The target was the flagellar biosynthesis regulatory protein FlaF, from Hyphomicrobiales.

Target sequence: MVSVRQLSADTLRHREAEFLMASASRLVSIKSDRNTQPQLSDALTDNLHIWNLIVDNLMSEPDCPFSTSLCLQTAALAATVLRYTHDAMHQPAPTAVHLLVTLNRELAAAFCTESTFVT

Starting minibinder: MSEYEKRINMMERIVEGYEIAQKAKETAKNPEEIEKAFKELKEFFKEAGLSEEEAEKLAKPFLEL

Predicted structure:
Amino acid sequence: MVSVRQLSADTLRHREAEFLMASASRLVSIKSDRNTQPQLSDALTDNLHIWNLIVDNLMSEPDCPFSTSLCLQTAALAATVLRYTHDAMHQPAPTAVHLLVTLNRELAAAFCTESTFVT
Amino acid sequence: MSEYEKRINMMERIVEGYEIAQKAKETAKNPEEIEKAFKELKEFFKEAGLSEEEAEKLAKPFLEL
Repeated sequence: MVSVRQLSADTLRHREAEFLMASASRLVSIKSDRNTQPQLSDALTDNLHIWNLIVDNLMSEPDCPFSTSLCLQTAALAATVLRYTHDAMHQPAPTAVHLLVTLNRELAAAFCTESTFVT
Repeated sequence: MSEYEKRINMMERIVEGYEIAQKAKETAKNPEEIEKAFKELKEFFKEAGLSEEEAEKLAKPFLEL
């Protein structure tokens, strides 16, 4: 049996995974060139906001299921996301976009497969 | 090690490989050096935990530059 707090945290992680996957799909759908750069910049900005929200949730969660070290590692990945988001917003950078898509998918997978109360 | 921790560590290694590849691409002087960097990058991603298919998808755009 899982606690109400753990069910709420698990639901939040699954919601965050949904946001990450939807954002990855949006990024994949936009070609990286000068004609689509404004659309790409909007998508990249929204993606960064998702990562920032995830880090904020992890750092503010009173009974966070992950160690402080793991939360800080996740925040460091978000800082990496910020750097490559910035790079991709100012000029076509298809390799950076592919990296961001991969990071989104892997974090989403981590949220969907990790459970502190696996039954 | 938890599944979350394993996956976060894999993501850090993927970022490391990407940064190594960016540097190699900036210094490559001919197509042979780019091809070598691509093969090394793909193997690095596989060692980090990506499947052959995912490793190729992530590394392939470096060939197109």

Every structure and binding outcome here was predicted by computer, and none was measured.

## Candidate 1

Three binder residues changed together: serine 2 to phenylalanine, glutamate 12 to valine and valine 15 to isoleucine. On the target, Ser2 had grazed Leu70 and Glu114, Glu12 had hydrogen-bonded to Gln73 and leaned on Leu77, and Val15 had rested against Thr80 and Leu103.

Predicted binding was essentially unchanged, so the starting design remained the running best. Ile15 kept valine's partners, while Phe2 and Val12 found no lasting ones. The binder's Ile8 and Asn9 also let go of the target's Gln73, which suggested that these contacts were dispensable.

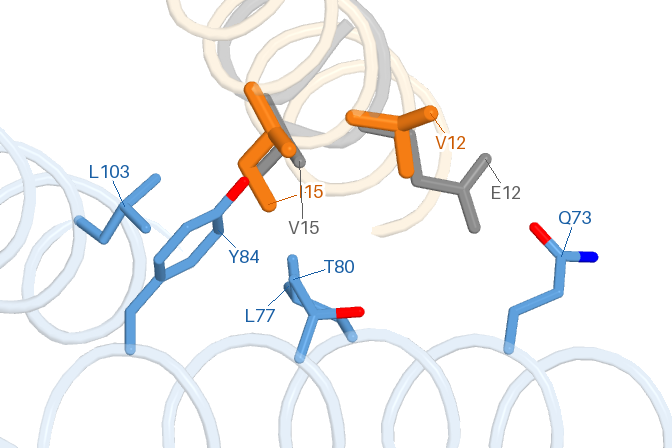
Valine 15 to isoleucine and glutamate 12 to valine near the target's Gln73, Leu77, Thr80 and Leu103, with old side chains gray, new ones orange and target residues blue. Here and below, any dashes link polar atoms that lie close in one sampled model; the text counts only contacts that most of the models share.

## Candidate 2

The swap was glutamine 22 to tyrosine, where the binder's first helix just reached the target's Thr95. It was predicted to weaken binding. The ring only skimmed Ala93 and Thr95, leaving the loss without an obvious cause.

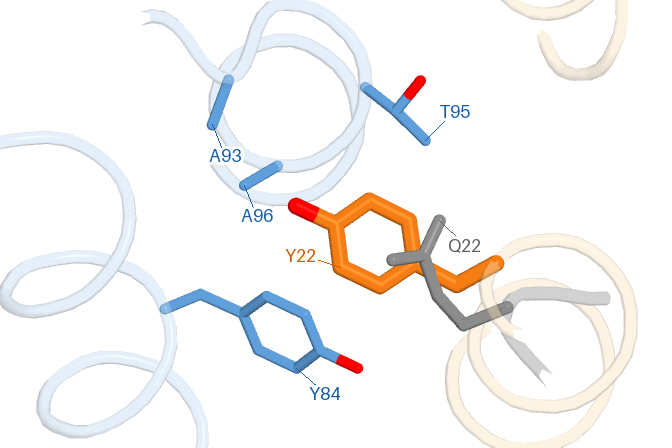
Glutamine 22 to tyrosine, with the target's Tyr84, Ala93, Thr95 and Ala96.

## Candidate 3

Near the start of that helix, a residue lying against the target's Leu70 changed from glutamate 5 to tyrosine. Modelled binding weakened. Tyrosine still met Leu70, so the contacts did not explain the drop.

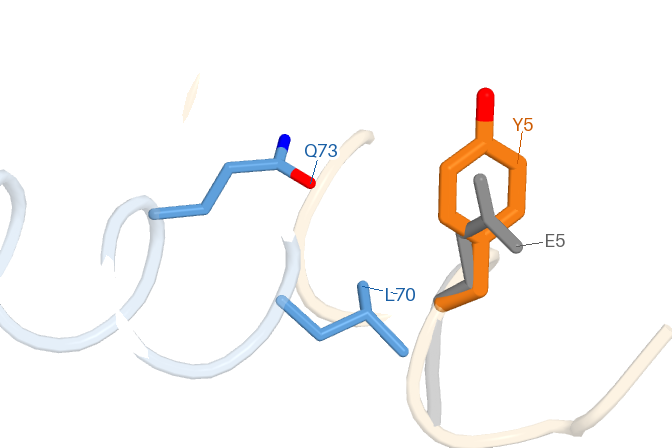
Glutamate 5 to tyrosine beside the target's Leu70 and Gln73.

## Candidate 4

This candidate combined serine 2 to glycine, glutamate 3 to serine and isoleucine 14 to methionine. Ser2 had brushed the target's Leu70 and Glu114, Glu3 had made a backbone hydrogen bond with Glu114, and Ile14 had lightly touched Leu99 and Thr102.

Together they were predicted to weaken binding. Met14 reached the target's Glu106, but Gly2 held nothing and Ser3 merely grazed Thr113. The lost hydrogen bond or glycine's flexibility might have contributed.

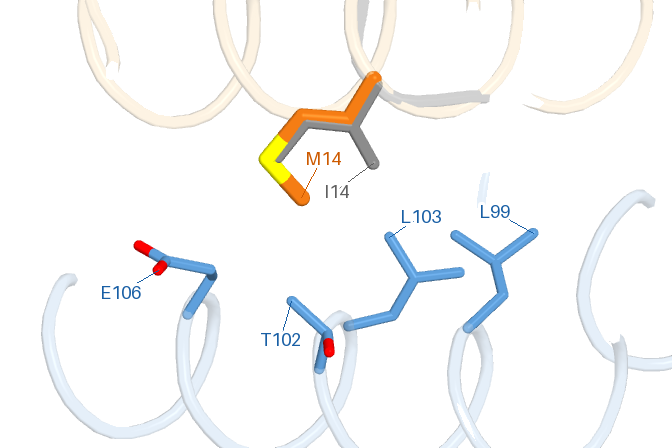
Isoleucine 14 to methionine among the target's Leu99, Thr102, Leu103 and Glu106.

## Candidate 5

Next came isoleucine 14 to tryptophan, at that same light contact with the target's Leu99 and Thr102. Predicted binding fell sharply, and no reliable arrangement of the complex emerged. The large, rigid indole probably could not fit between the helices.

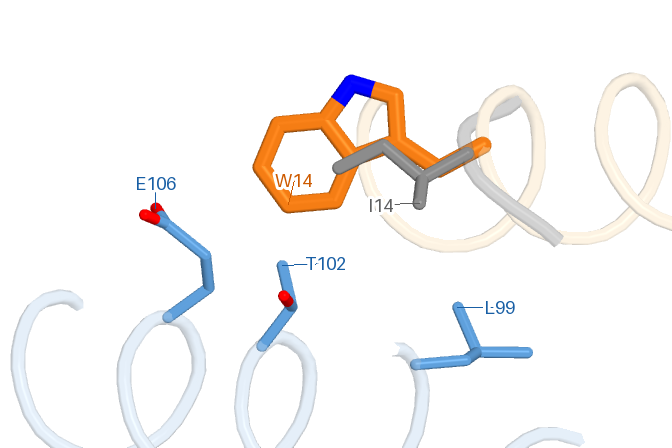
Isoleucine 14 to tryptophan, with the target's Leu99, Thr102 and Glu106.

## Candidate 6

Swapping glutamate 5 to aspartate shortened the side chain resting on the target's Leu70. This was predicted to weaken binding. Asp5 scarcely reached the leucine, and the binder's Glu54 came near the target's like-charged Glu106. Since tyrosine had kept the Leu70 contact and also lost ground, glutamate's stronger preference for helices offered a possible common explanation.

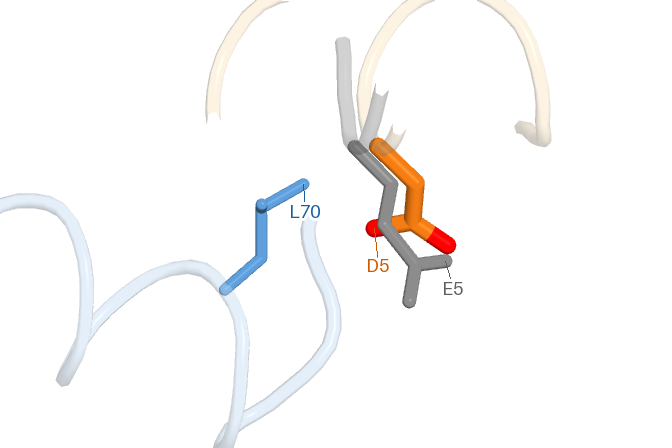
Glutamate 5 to aspartate next to the target's Leu70.

## Candidate 7

The swaps were glutamate 12 to arginine, tyrosine 18 to glutamine and proline 61 to asparagine. Glu12 had engaged the target's Gln73 and Leu77. Tyr18 had nestled among Tyr84, Thr95, Ala96 and Leu99, hydrogen-bonding to Thr95 and the Ala96 backbone. Pro61, in the binder's third helix, had lain against His98.

The trio was predicted to strengthen binding greatly and became the running best. Arg12 hydrogen-bonded to the target's Gln73, Asn61 stayed on His98, and Gln18 retained only Tyr84 and Leu99. Some hydrogen bonds disappeared elsewhere, but the binder's Ile14, Phe62 and Glu64 settled onto the target's Thr102, Leu99 and Thr95, respectively. Removing proline may have let the third helix seat better, though no swap could be credited individually.

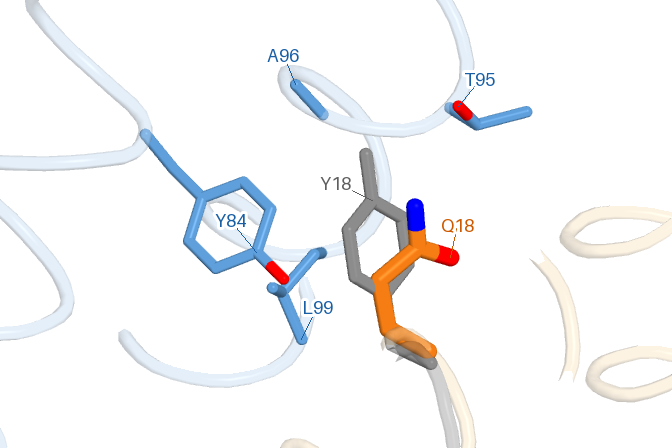
Tyrosine 18 to glutamine amid the target's Tyr84, Thr95, Ala96 and Leu99.

## Candidate 8

The lone swap, glutamate 3 to phenylalanine, replaced a residue now only grazing the target's Thr113 and Glu114. A large loss of binding was predicted. Phe3 pressed on Ala110 and Thr113, while the binder's Arg7 lost its packing against the target's Glu106 and Ala109. The ring may have gained its contacts at the expense of more useful ones.

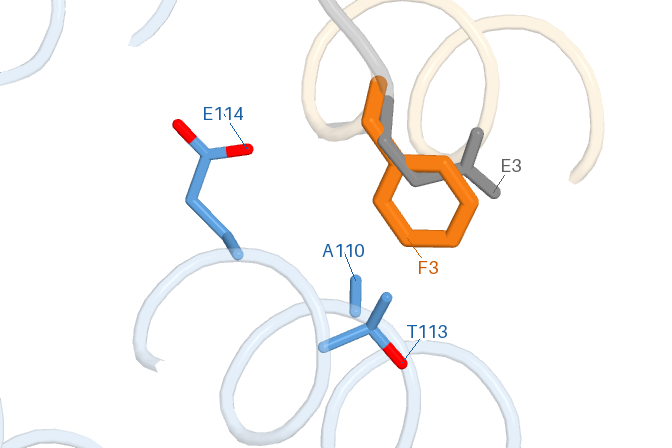
Glutamate 3 to phenylalanine by the target's Ala110, Thr113 and Glu114.

## Candidate 9

Here glutamate 5 to arginine joined leucine 58 to tyrosine and asparagine 61 to histidine. On the target, Glu5 had contacted Leu70, Leu58 had skimmed His98 and Thr102, and Asn61 had rested on His98.

Computed binding was much weaker. Arg5 and His61 kept the old partners, and Tyr58 lay on the target's Thr102 and hydrogen-bonded to Glu106. Despite further new contacts, the binder's Arg7 again lost its packing on Glu106, a possible contributor.

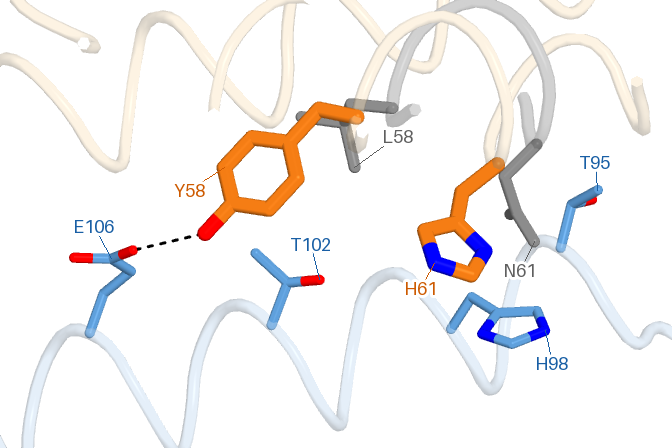
Asparagine 61 to histidine and leucine 58 to tyrosine, with the target's Thr95, His98, Thr102 and Glu106.

## Candidate 10

Changing glutamine 18 to tyrosine restored the original residue where glutamine had touched the target's Tyr84 and Leu99. The swap was predicted to strengthen binding, making this the running best.

The ring recovered Thr95, Ala96 and the hydrogen bond to the Ala96 backbone, and the binder's Glu19 again hydrogen-bonded to the target's Tyr84. An aromatic group apparently filled this largely nonpolar site better. Candidate 7's gain therefore probably came from Arg12, Asn61 or both.

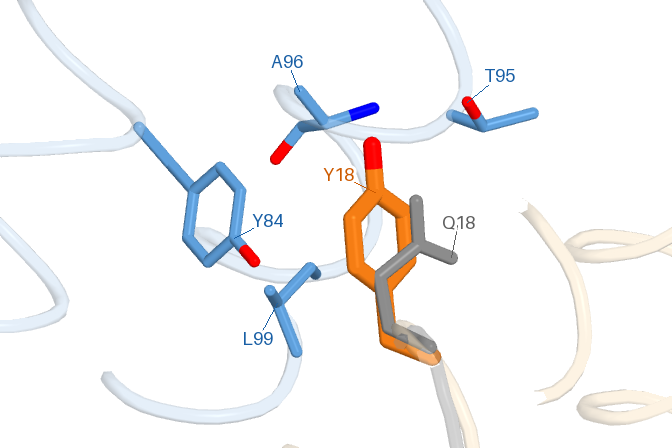
Glutamine 18 to tyrosine among the target's Tyr84, Thr95, Ala96 and Leu99.

## Candidate 11

This candidate carried glutamate 3 to leucine, tyrosine 18 to phenylalanine and leucine 58 to glutamine. Glu3 had brushed the target's Thr113 and Glu114, Leu58 had brushed His98 and Thr102, and Tyr18 had occupied the site just described.

Predicted binding held about level, and the running best stayed. Leu3 grazed the target's Thr113, and Phe18 kept tyrosine's packing without its hydrogen bond. The ring seemed to matter more than the hydroxyl, although new hydrogen bonds from Gln58 and Asn61 to the target's His98 might have compensated.

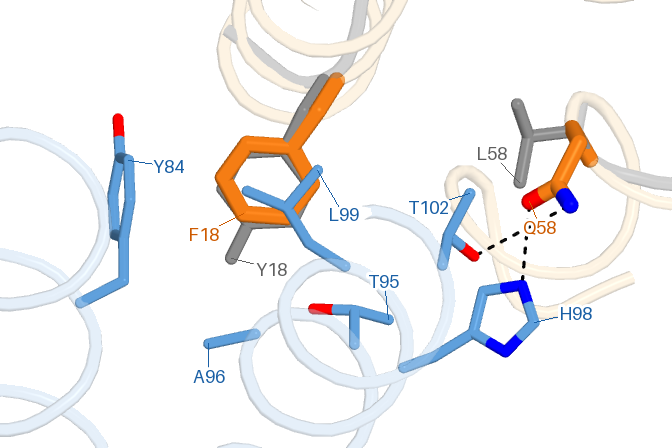
Tyrosine 18 to phenylalanine and leucine 58 to glutamine, with the target's Tyr84, Ala96, His98 and Leu99.

## Candidate 12

The swap methionine 11 to phenylalanine fell midway along the first helix, where methionine nestled among the target's Leu77, Leu103, Glu106 and Leu107. It was predicted to weaken binding severely, and the binder's placement became uncertain. This mostly hydrophobic pocket probably suited a flexible chain better than a rigid ring.

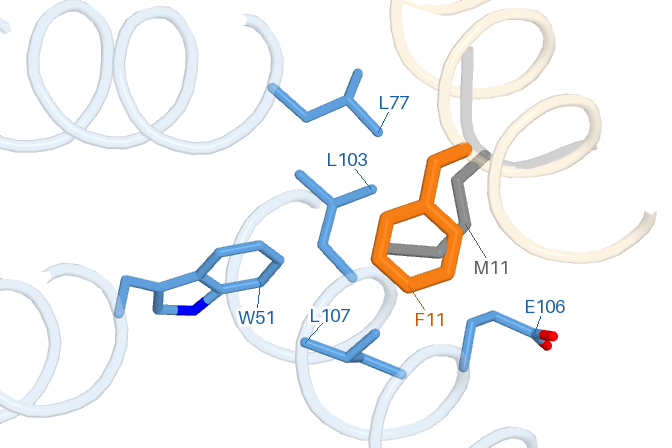
Methionine 11 to phenylalanine, with the target's Trp51, Leu77, Leu103, Glu106 and Leu107.

## Candidate 13

One position earlier, methionine 10 to histidine replaced a side chain lying along the target's Glu106. The prediction was weaker binding. His10 kept that contact, but the binder's Arg7 no longer packed against the target's Glu106 and Ala109, perhaps because the ring crowded it.

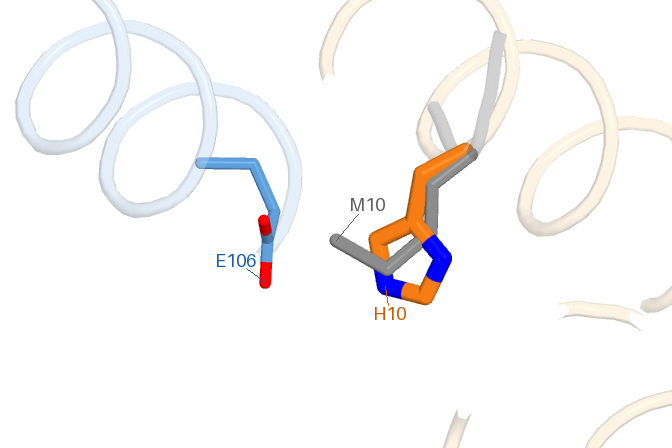
Methionine 10 to histidine beside the target's Glu106.

## Candidate 14

The swaps were valine 15 to alanine, phenylalanine 44 to tyrosine and asparagine 61 to serine. Val15 had contacted the target's Thr80 and Leu103, and Asn61 its His98. Phe44, in the binder's second helix, had no lasting target partner.

Binding was predicted to weaken. Tyr44 stayed clear of the target and Ser61 added a hydrogen bond to His98, while Ala15 only grazed Thr80, Tyr84 and Leu99. An underfilled site at position 15 was a plausible, though unisolated, cause.

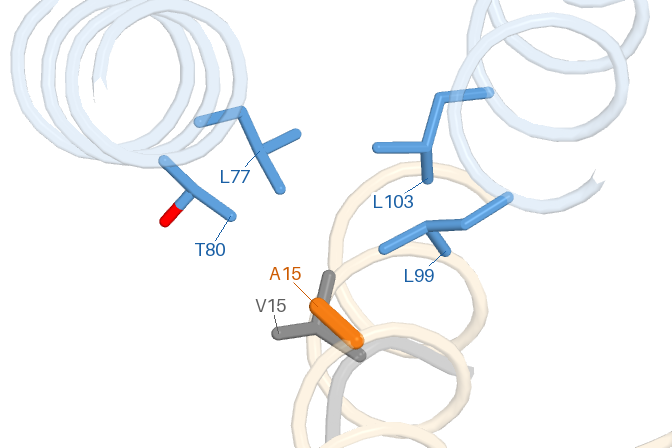
Valine 15 to alanine near the target's Leu77, Thr80, Leu99 and Leu103.

## Candidate 15

Serine 2 to asparagine and glutamine 22 to isoleucine accompanied methionine 11 to phenylalanine. Ser2 had skimmed the target's Leu70 and Glu114, Gln22 had skimmed Thr95, and Met11 had filled its leucine-lined pocket.

Modelled binding dropped steeply. Asn2 and Ile22 held nothing, and Phe11 reached the target's Trp51 and Val81, keeping Leu77 and Leu103 but leaving Glu106 and Leu107. The binder's Val15 slipped off the target's Thr80, and Glu19 lost its salt bridge to Arg83, suggesting that the ring had shifted the helix.

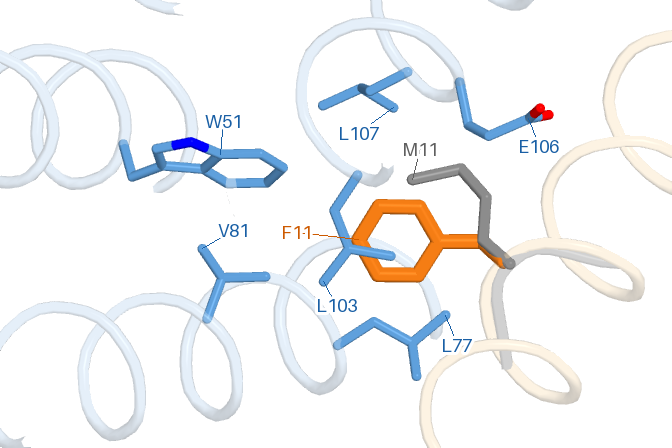
Methionine 11 to phenylalanine among the target's Trp51, Leu77, Val81 and Leu103.

## Candidate 16

This set comprised arginine 12 to glutamate, valine 15 to alanine and asparagine 61 to proline. On the target, Arg12 by now only grazed Gln73 and Leu77, Val15 met Thr80 and Leu103, and Asn61 met His98.

The set was predicted to weaken binding greatly and gave no dependable complex. It undid both surviving swaps from candidate 7 and trimmed Val15, so the losses probably compounded.

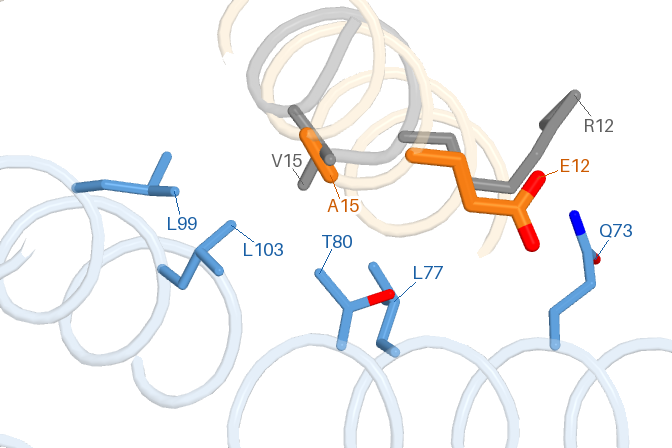
Valine 15 to alanine and arginine 12 to glutamate, with the target's Gln73, Leu77, Thr80 and Leu103.

## Candidate 17

Methionine 10 to lysine, methionine 11 to tyrosine and leucine 58 to glutamine came together. Met10 had lain on the target's Glu106, Met11 in the neighbouring pocket, and Leu58 loosely by His98 and Thr102.

Predicted binding was far weaker, and the binder could not be placed reliably. Another ring at position 11 was the likeliest cause, given phenylalanine's result there alone.

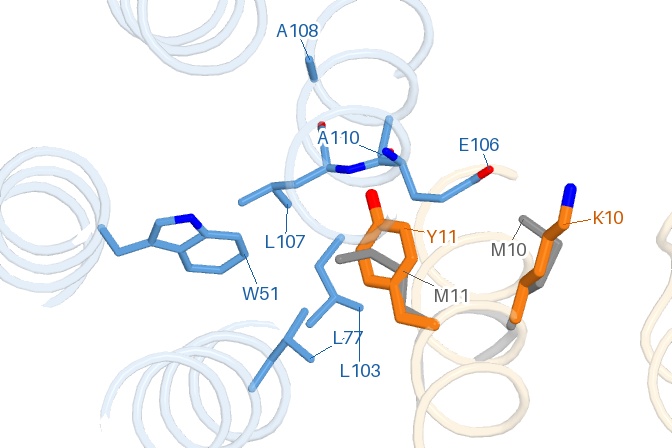
Methionine 11 to tyrosine and methionine 10 to lysine, with the target's Leu77, Leu103, Glu106 and Leu107.

## Candidate 18

The swaps were tyrosine 4 to phenylalanine, tyrosine 18 to glutamine and asparagine 61 to leucine. Tyr4 had sat among the target's Phe66, Leu70, Leu107, Ala110, Phe111 and Glu114, hydrogen-bonding to Thr74 and, through backbone, to Glu114. Tyr18 had filled the site by Tyr84 and Leu99, and Asn61 had touched His98.

A major weakening was predicted, with no trustworthy structure. Glutamine had already fared worse than tyrosine at position 18, and removing the Tyr4 hydroxyl, Thr74's likely partner, may have added to the cost.

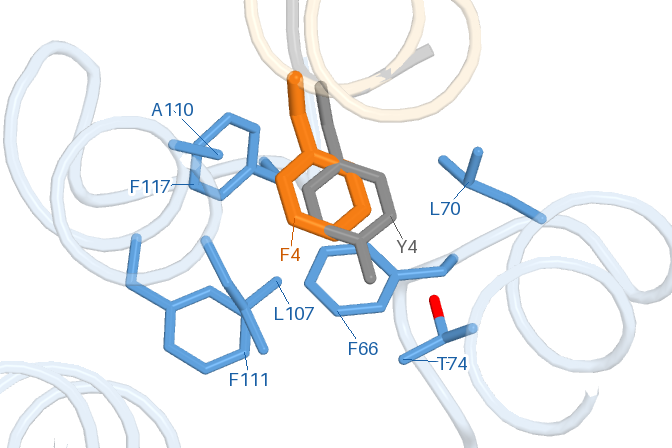
Tyrosine 4 to phenylalanine amid the target's Phe66, Leu70, Thr74, Leu107 and Phe111.

## Candidate 19

Swapping methionine 10 to glutamine changed the residue lying along the target's Glu106. Predicted binding barely moved, and the swap was not kept. Gln10 only brushed Glu106, but the binder's Ile14 now reached it, and Arg7 stayed on it while releasing the target's Ala109. A flexible chain seemed easier to accommodate here than histidine's ring.

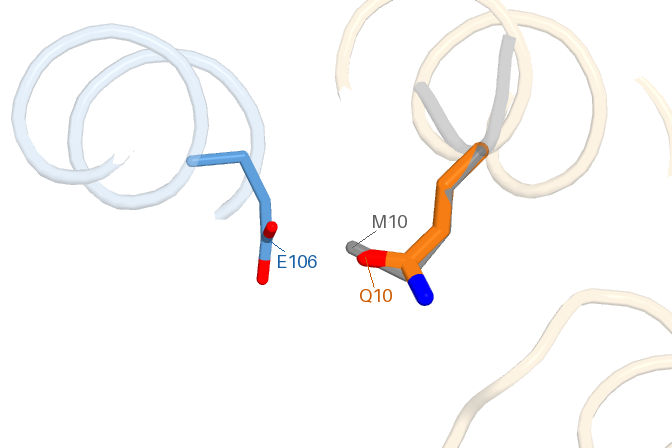
Methionine 10 to glutamine next to the target's Glu106.

## The overall best

Candidate 10 finished best, with a confidently modelled interface and much stronger predicted binding than the start. It differed only by glutamate 12 to arginine and proline 61 to asparagine.

Final sequence: MSEYEKRINMMRRIVEGYEIAQKAKETAKNPEEIEKAFKELKEFFKEAGLSEEEAEKLAKNFLEL

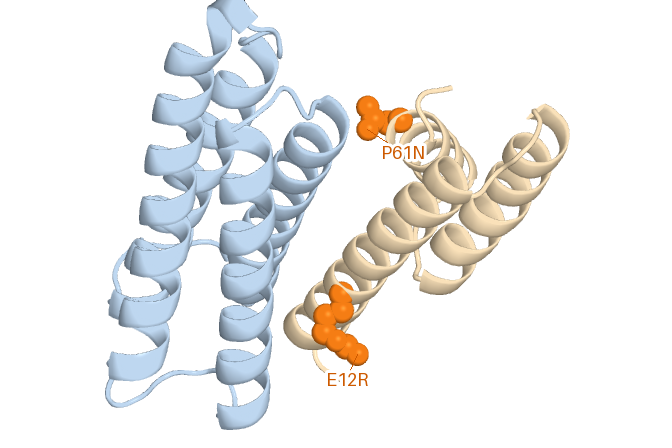
The final complex, with the target pale blue, the binder pale orange and side chains that differ from the start as orange spheres.

## What FlaF wants from a binder

The predictions favored a first helix anchored by Tyr4, Met11 and Tyr18. Position 4 held a tyrosine in the target's hydrophobic patch beside Thr74, though it was never varied alone. Position 11 called for a flexible, nonpolar chain among the target's Leu77, Leu103 and Leu107, and position 18 for an aromatic ring by its Tyr84 and Leu99.

Around these anchors, the predictions favored isoleucine at 14, valine or perhaps isoleucine at 15, glutamate at 5, and methionine or glutamine at 10. Salt bridges from the binder's Arg7 and Glu19 to the target's Glu106 and Arg83 flanked the core. Arg12 and Asn61 were favored as a pair, with the third helix covering the target's Thr95, His98 and Leu99.

The predictions argued against rings at binder positions 3, 5, 10, 11, 14 and 22, and against disturbing Arg7's packing on the target's Glu106. Extra contacts were not enough to improve predicted binding when established ones gave way.